Interviewer: The target is the Holliday junction resolvase RusA: MNEVKIIIFDIPPSNNKYMGNSHSFHEYRVEKQKWEWLVRSAIKKRPNRPFKKAEVIIEYFFGDRKRRDPDNYSGKFLLDGLTKCGILEDDSFENIQLNLKGNYDKKNPRTEITVKEVN

The starting nanobody, numbered sequentially along its chain, is: DVQLVESGGGLVQPGGSLRLSCAASGFTSSLQIQGWFRQAPGKEREFIGAIVISIGKPYYAVSEKGRFTISRDNSKNTLYLQMNSLRPEDTAVYYCAASTVYLISGNAGLWDYWGQGTLVTVSS

The two are predicted to dock like this:
Amino acid sequence: MNEVKIIIFDIPPSNNKYMGNSHSFHEYRVEKQKWEWLVRSAIKKRPNRPFKKAEVIIEYFFGDRKRRDPDNYSGKFLLDGLTKCGILEDDSFENIQLNLKGNYDKKNPRTEITVKEVN
Amino acid sequence: DVQLVESGGGLVQPGGSLRLSCAASGFTSSLQIQGWFRQAPGKEREFIGAIVISIGKPYYAVSEKGRFTISRDNSKNTLYLQMNSLRPEDTAVYYCAASTVYLISGNAGLWDYWGQGTLVTVSS
């Protein structure tokens, strides 16, 4: 019944960027903080209480047509941001169903996040 | 500050069409999203859909059945709602809303600015 949609004009990097390299720990933390801020900025006003159960749809609009695999764009930073900002109660399997979509938009590369409350 | 003024409401027969307008004025450069709600007598405000001004892409409520089309003329800062195949249950006050952030929600409390509304009556 309740639903929110957030538009962020940026796309998180592939999960592959941070695999197997201790030198990237600082970069990982900086990127995580950036995405938390982007999500928080989009939801200055928020629902009265977090959604206990939700479907989360993340649709990426890439600015080019390079091949991308969904498991490299799992939305980790986005889900953490949604939880910390009070949209989601938690992002565990008990709380959410996650749907990932990819698309192309050269003019407006962006991430669209839809959170639908489920009962 | 921002002002939203709806127009185009009126009496229409079932099956008819009507186009609503919402002119935005004031500090309109702060607006990221404009949208439409409606409120039938005795009911809560119901989200119809919205448009992200910078990209011109409309987003519709899940319950919307494709009879309504949202568009915007950015040069006039005017949002439109084209309503086709109107039914008596579409009778409501139609409200324009706007937001200064990239957040679309059916929760009316999350929107920053509101118009005064325009009445649409669908009746034989």

Designer: Every structure and binding effect discussed here is computed, not measured.

Interviewer: What does G106F, in the binder's CDR3, do?

Designer: It is predicted to diminish binding sharply. Glycine only grazes target E3, and with phenylalanine the nanobody has no reliable pose. The ring may be too bulky for this spot.

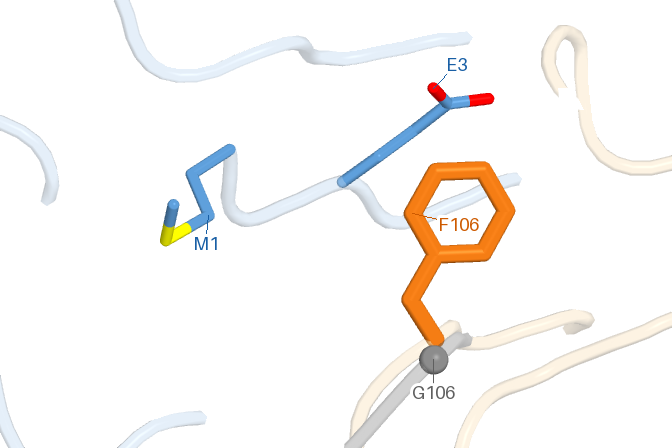
G106F laid onto the earlier pose, with the old residue in gray, the new side chain in orange and target M1 and E3 in blue. Throughout, dashed lines are the polar contacts of just the one model drawn; the text follows the consensus of the predictions, so the two can differ.

Interviewer: And S105A, next door?

Designer: The calculation strongly disfavors it. Serine hydrogen-bonds to the backbone of target E3 and rests against V4, while the alanine candidate cannot be placed with confidence. Alanine lacks only the hydroxyl, which suggests that this hydrogen bond matters.

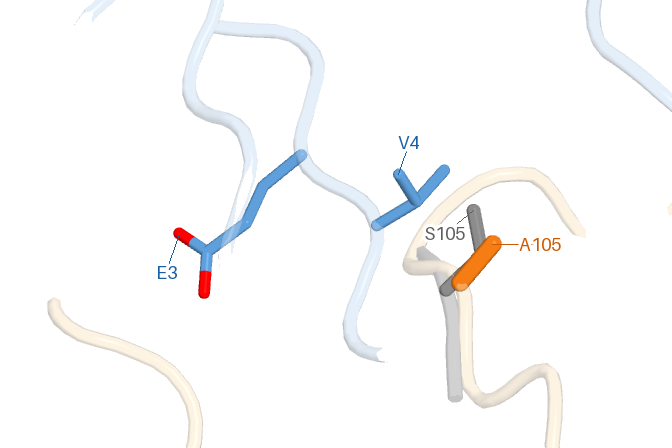
S105A overlaid on the earlier pose, with target E3 and V4.

Interviewer: How does Y59Q fare in CDR2?

Designer: Predicted affinity is much lower. Tyrosine lies against target strand residues K5 and E112 and hydrogen-bonds to the latter. Glutamine yields no dependable pose: it can form hydrogen bonds, but probably cannot replace the ring's reach and flat surface.

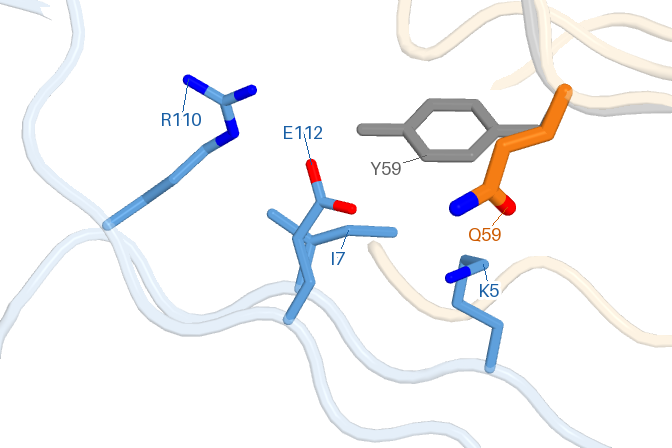
Y59Q on the earlier pose, with target K5, I7, R110 and E112.

Interviewer: What about I55E in the same loop?

Designer: It is computed to be highly unfavorable. Isoleucine nestles against target F9, N108 and R110. Glutamate might seem a partner for that arginine, but no convincing complex emerges, perhaps because burying a charge beside F9 costs too much.

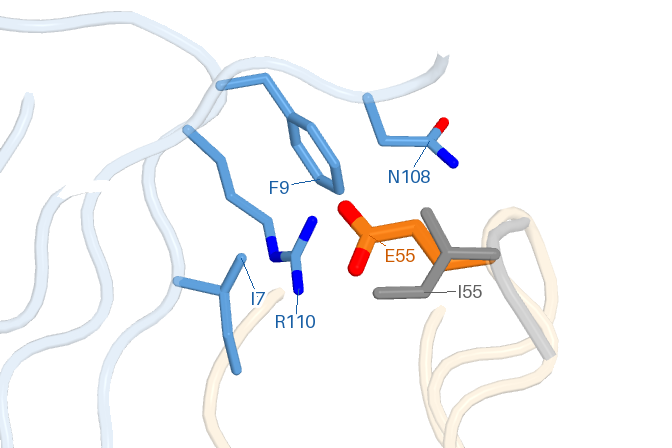
I55E set on the earlier pose, near target F9, N108 and R110.

Interviewer: What happens with S99N, in CDR3?

Designer: It is predicted to boost binding greatly, and this candidate replaces the start as the incumbent. Neither serine nor asparagine touches the target consistently, and binder V52 loses its packing against target I7, so the contacts do not explain the gain. An effect on the loop's shape is one possibility.

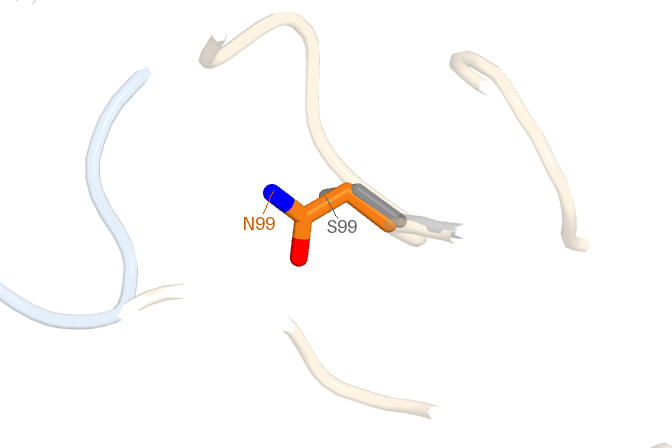
S99N, with no target residue near enough to draw.

Interviewer: With N99 carried forward, what does A108P do in that loop?

Designer: Predicted affinity falls far below the incumbent's. Neither residue has a steady target contact, but binder L103 and S105 both lose their packing against target V4. Proline restricts the backbone and may pull the loop out of position.

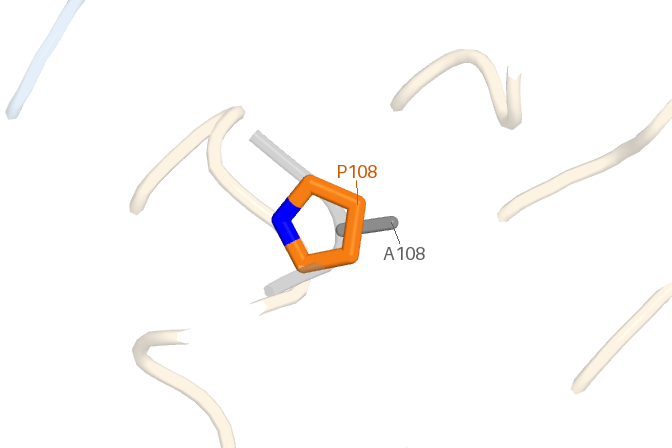
A108P, with no target residue within drawing range.

Interviewer: How about L110K, further along CDR3?

Designer: It is heavily disfavored by the calculation. Leucine leans on K45 and R46 in a target loop, and the lysine candidate has no trustworthy pose. Repulsion from those two positive residues is a likely cause.

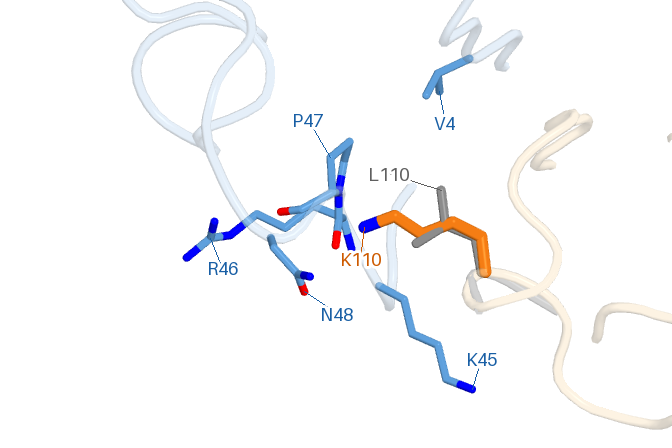
L110K placed on the earlier pose, with target K45, R46 and P47.

Interviewer: And L110Q?

Designer: Predicted affinity is about the same, so the incumbent stays. Glutamine keeps contact with target K45 and hydrogen-bonds to its backbone, but gives up R46. Binder V52, V62 and L103 gain packing against target I7, K116 and I43, respectively. Meanwhile, binder L103 and S105 lose target V4, and S105 loses its bond to target E3. The gains and losses may cancel.

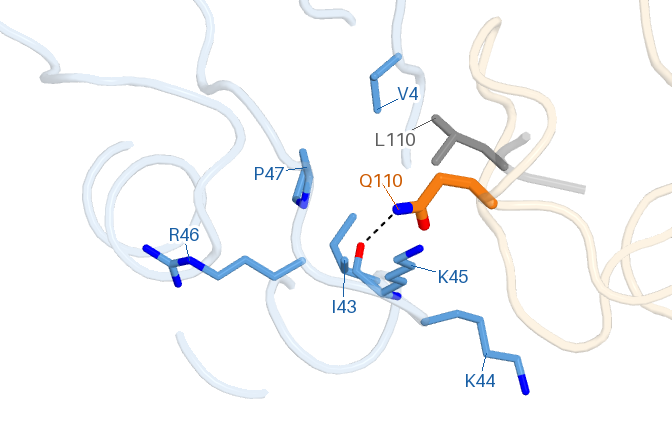
L110Q with target V4 and the stretch from I43 to P47.

Interviewer: What comes of G106N?

Designer: The calculation strongly favors it, and it joins S99N in the incumbent. Where glycine hardly reaches target E3, asparagine packs against it and hydrogen-bonds to the backbones of M1 and E3. Binder L103 also gains packing with target I43, and binder L110 with target P47. A compact polar side chain seems to secure the target's N-terminus in a way phenylalanine cannot.

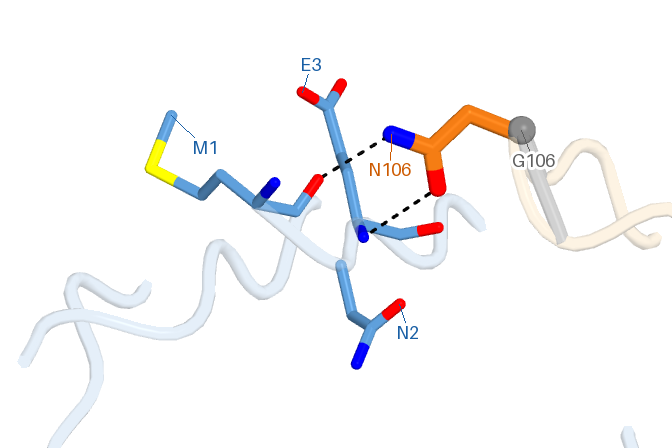
G106N beside target M1, N2 and E3.

Interviewer: On that background, how does L110Y compare?

Designer: It is computed to be roughly neutral, and leucine is kept. Tyrosine retains target P47 but trades K45 and R46 for V4. With leucine, glutamine and tyrosine all tolerated, lysine's problem looks more like charge than size.

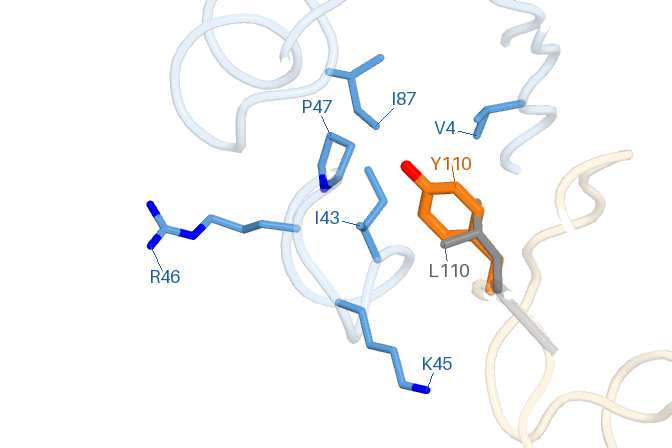
L110Y among target V4, K45, R46 and P47.

Interviewer: What does Y102H do in CDR3?

Designer: It is predicted to diminish binding severely. Tyrosine pairs its backbone with that of target I7 and packs against I7 and F9. Histidine could make the same backbone bond, yet its pose is unresolved, so the larger, less polar ring probably matters.

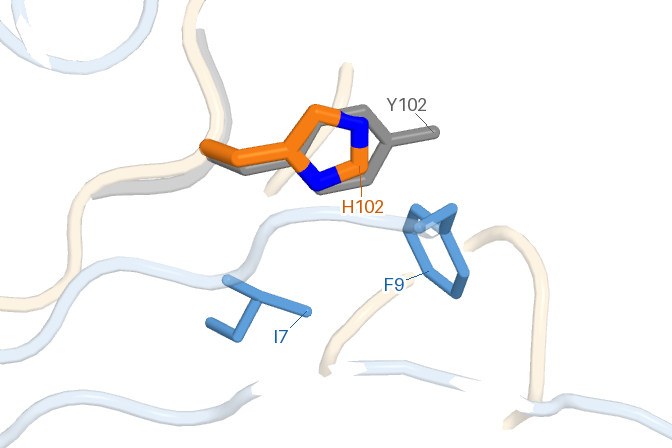
Y102H superposed on the earlier pose, with target I7 and F9.

Interviewer: And N106R?

Designer: Predicted affinity is far lower. Arginine still touches target E3 and adds a salt bridge to it, but the hydrogen bonds to the M1 and E3 backbones vanish, and binder L103 loses target I43. The charge pair apparently cannot make up for that close fit.

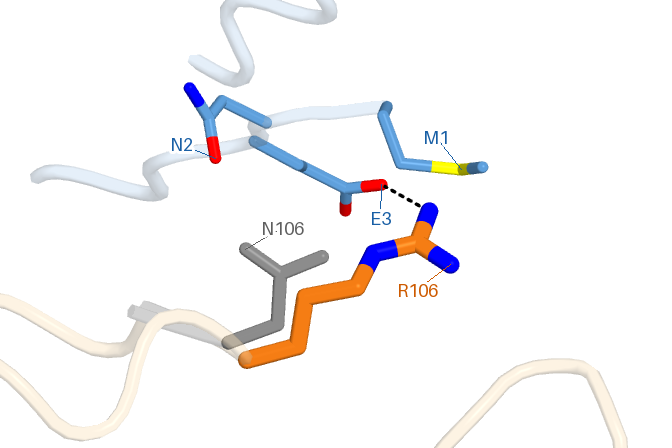
N106R with target M1, N2 and E3.

Interviewer: How does V101Y, also in CDR3, turn out?

Designer: It is computed to be very unfavorable. Valine sits against target A42 and K44, where a helix gives way to a loop. Tyrosine leaves the binding pose uncertain, plausibly because the ring has no room there.

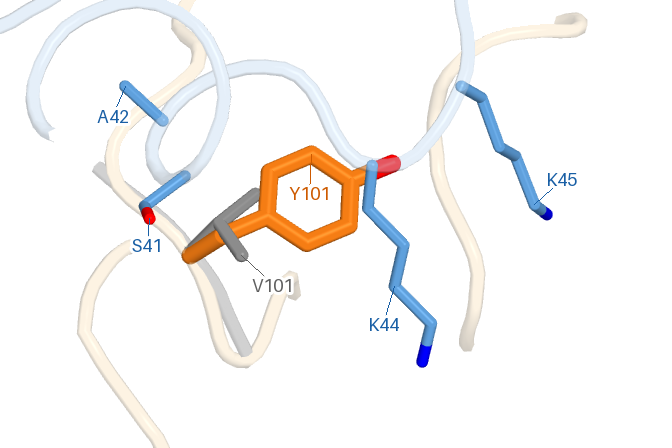
V101Y on the earlier pose, with target S41, A42, K44 and K45.

Interviewer: What about N106T?

Designer: Predicted binding is essentially unchanged, and asparagine stays. Threonine loses the packing against target E3 but keeps the hydrogen bonds to the M1 and E3 backbones, adding a main-chain bond with E3. That supports the idea that this position rewards small polar residues able to bond to the target's backbone.

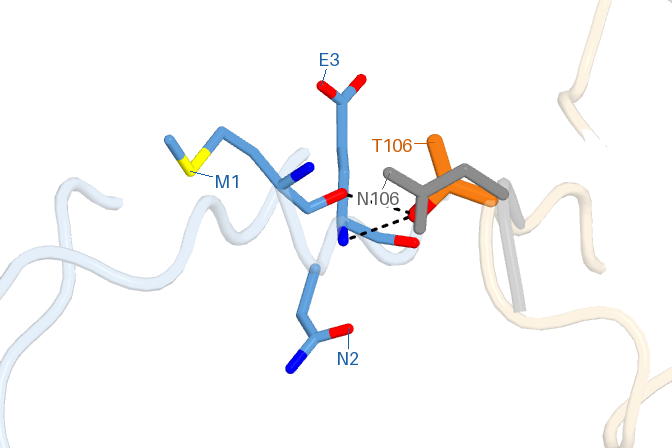
N106T next to target M1, N2 and E3.

Interviewer: In CDR2, what is the effect of V52I?

Designer: The calculation has no real preference, so the incumbent keeps valine. Valine only brushes target I7 and F9, whereas the longer isoleucine settles against I7. That extra contact seems to count for little.

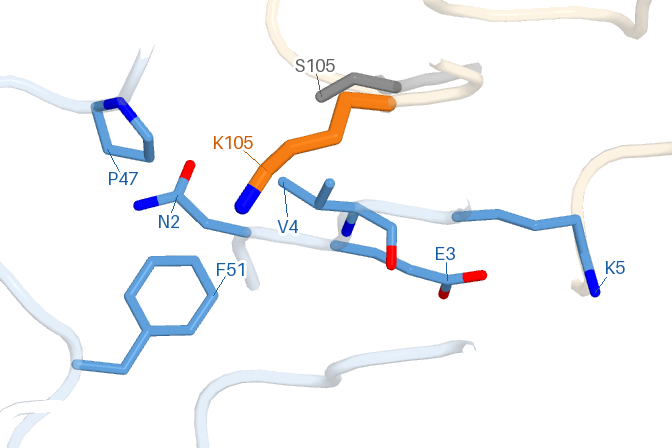
V52I near target I7, F9 and E112.

Interviewer: And L103Y, in CDR3?

Designer: It is strongly disfavored by the calculation. Leucine fits against the hydrophobic target residues V4 and I43, and tyrosine gives no credible bound arrangement. A rigid ring with a polar tip is probably a poor match for that space.

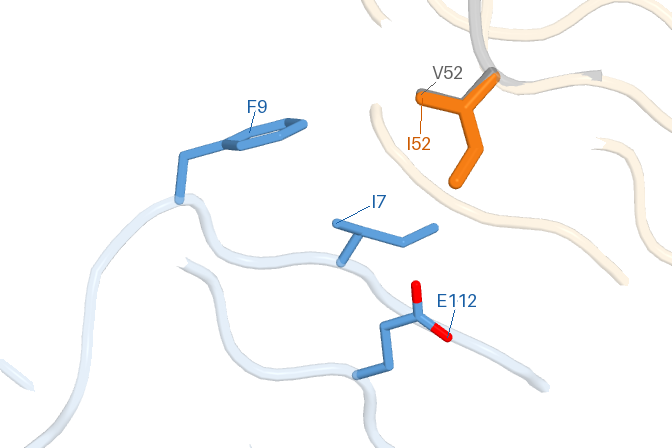
V52I near target I7, F9 and E112.



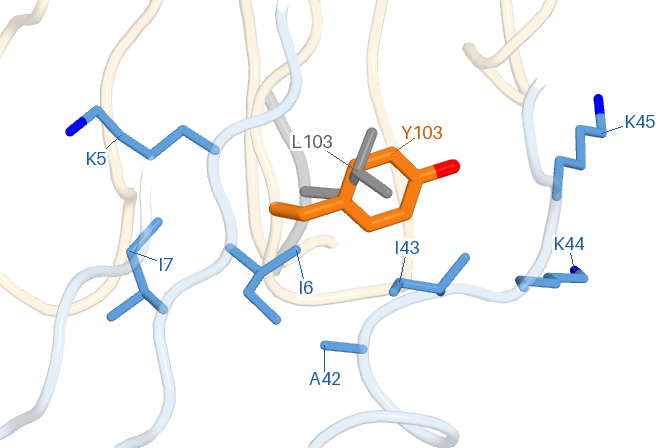
L103Y laid onto the earlier pose, with target K5, I6, I7 and I43.

Interviewer: Which design comes out best overall?

Designer: S99N/G106N, with a confidently modelled interface and a predicted affinity far higher than the start's: DVQLVESGGGLVQPGGSLRLSCAASGFTSSLQIQGWFRQAPGKEREFIGAIVISIGKPYYAVSEKGRFTISRDNSKNTLYLQMNSLRPEDTAVYYCAANTVYLISNNAGLWDYWGQGTLVTVSS

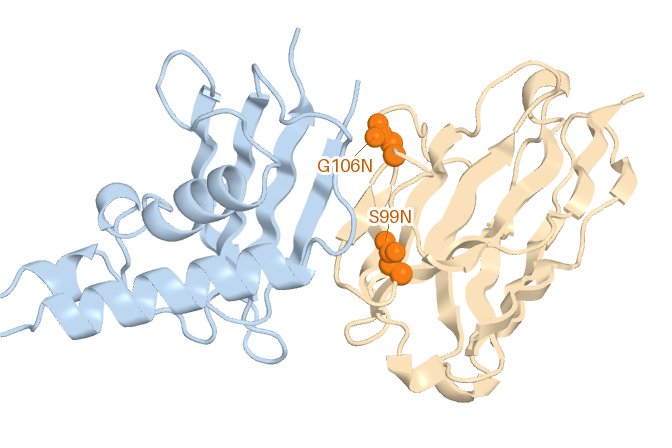
The whole final complex, with the target in pale blue, the binder in pale orange and the S99N/G106N side chains as orange spheres.

Interviewer: What does this target want from a binder?

Designer: The predictions favor a CDR3 running along the target's N-terminal strand, with binder Y102 and I104 pairing backbones with target I7 and K5. Around that pairing, they favor a compact valine at binder position 101, tyrosine at 102, leucine at 103, serine's hydroxyl at 105, and asparagine or threonine at 106. Asparagine is preferred at 99, though it makes no steady contact.

Binder position 110 accepts several uncharged side chains beside the target's basic loop, where binder W111 hydrogen-bonds through its backbone to target K45, and binder D112 forms salt bridges with target K44 and K45. In CDR2, the predictions favor hydrophobic I55 and aromatic Y59, while K57 pairs with target E112 and position 52 takes valine or isoleucine.

They disfavor large rings at binder positions 101, 103 and 106, positive charge at 105, 106 and 110, negative charge at 55, and proline at 108.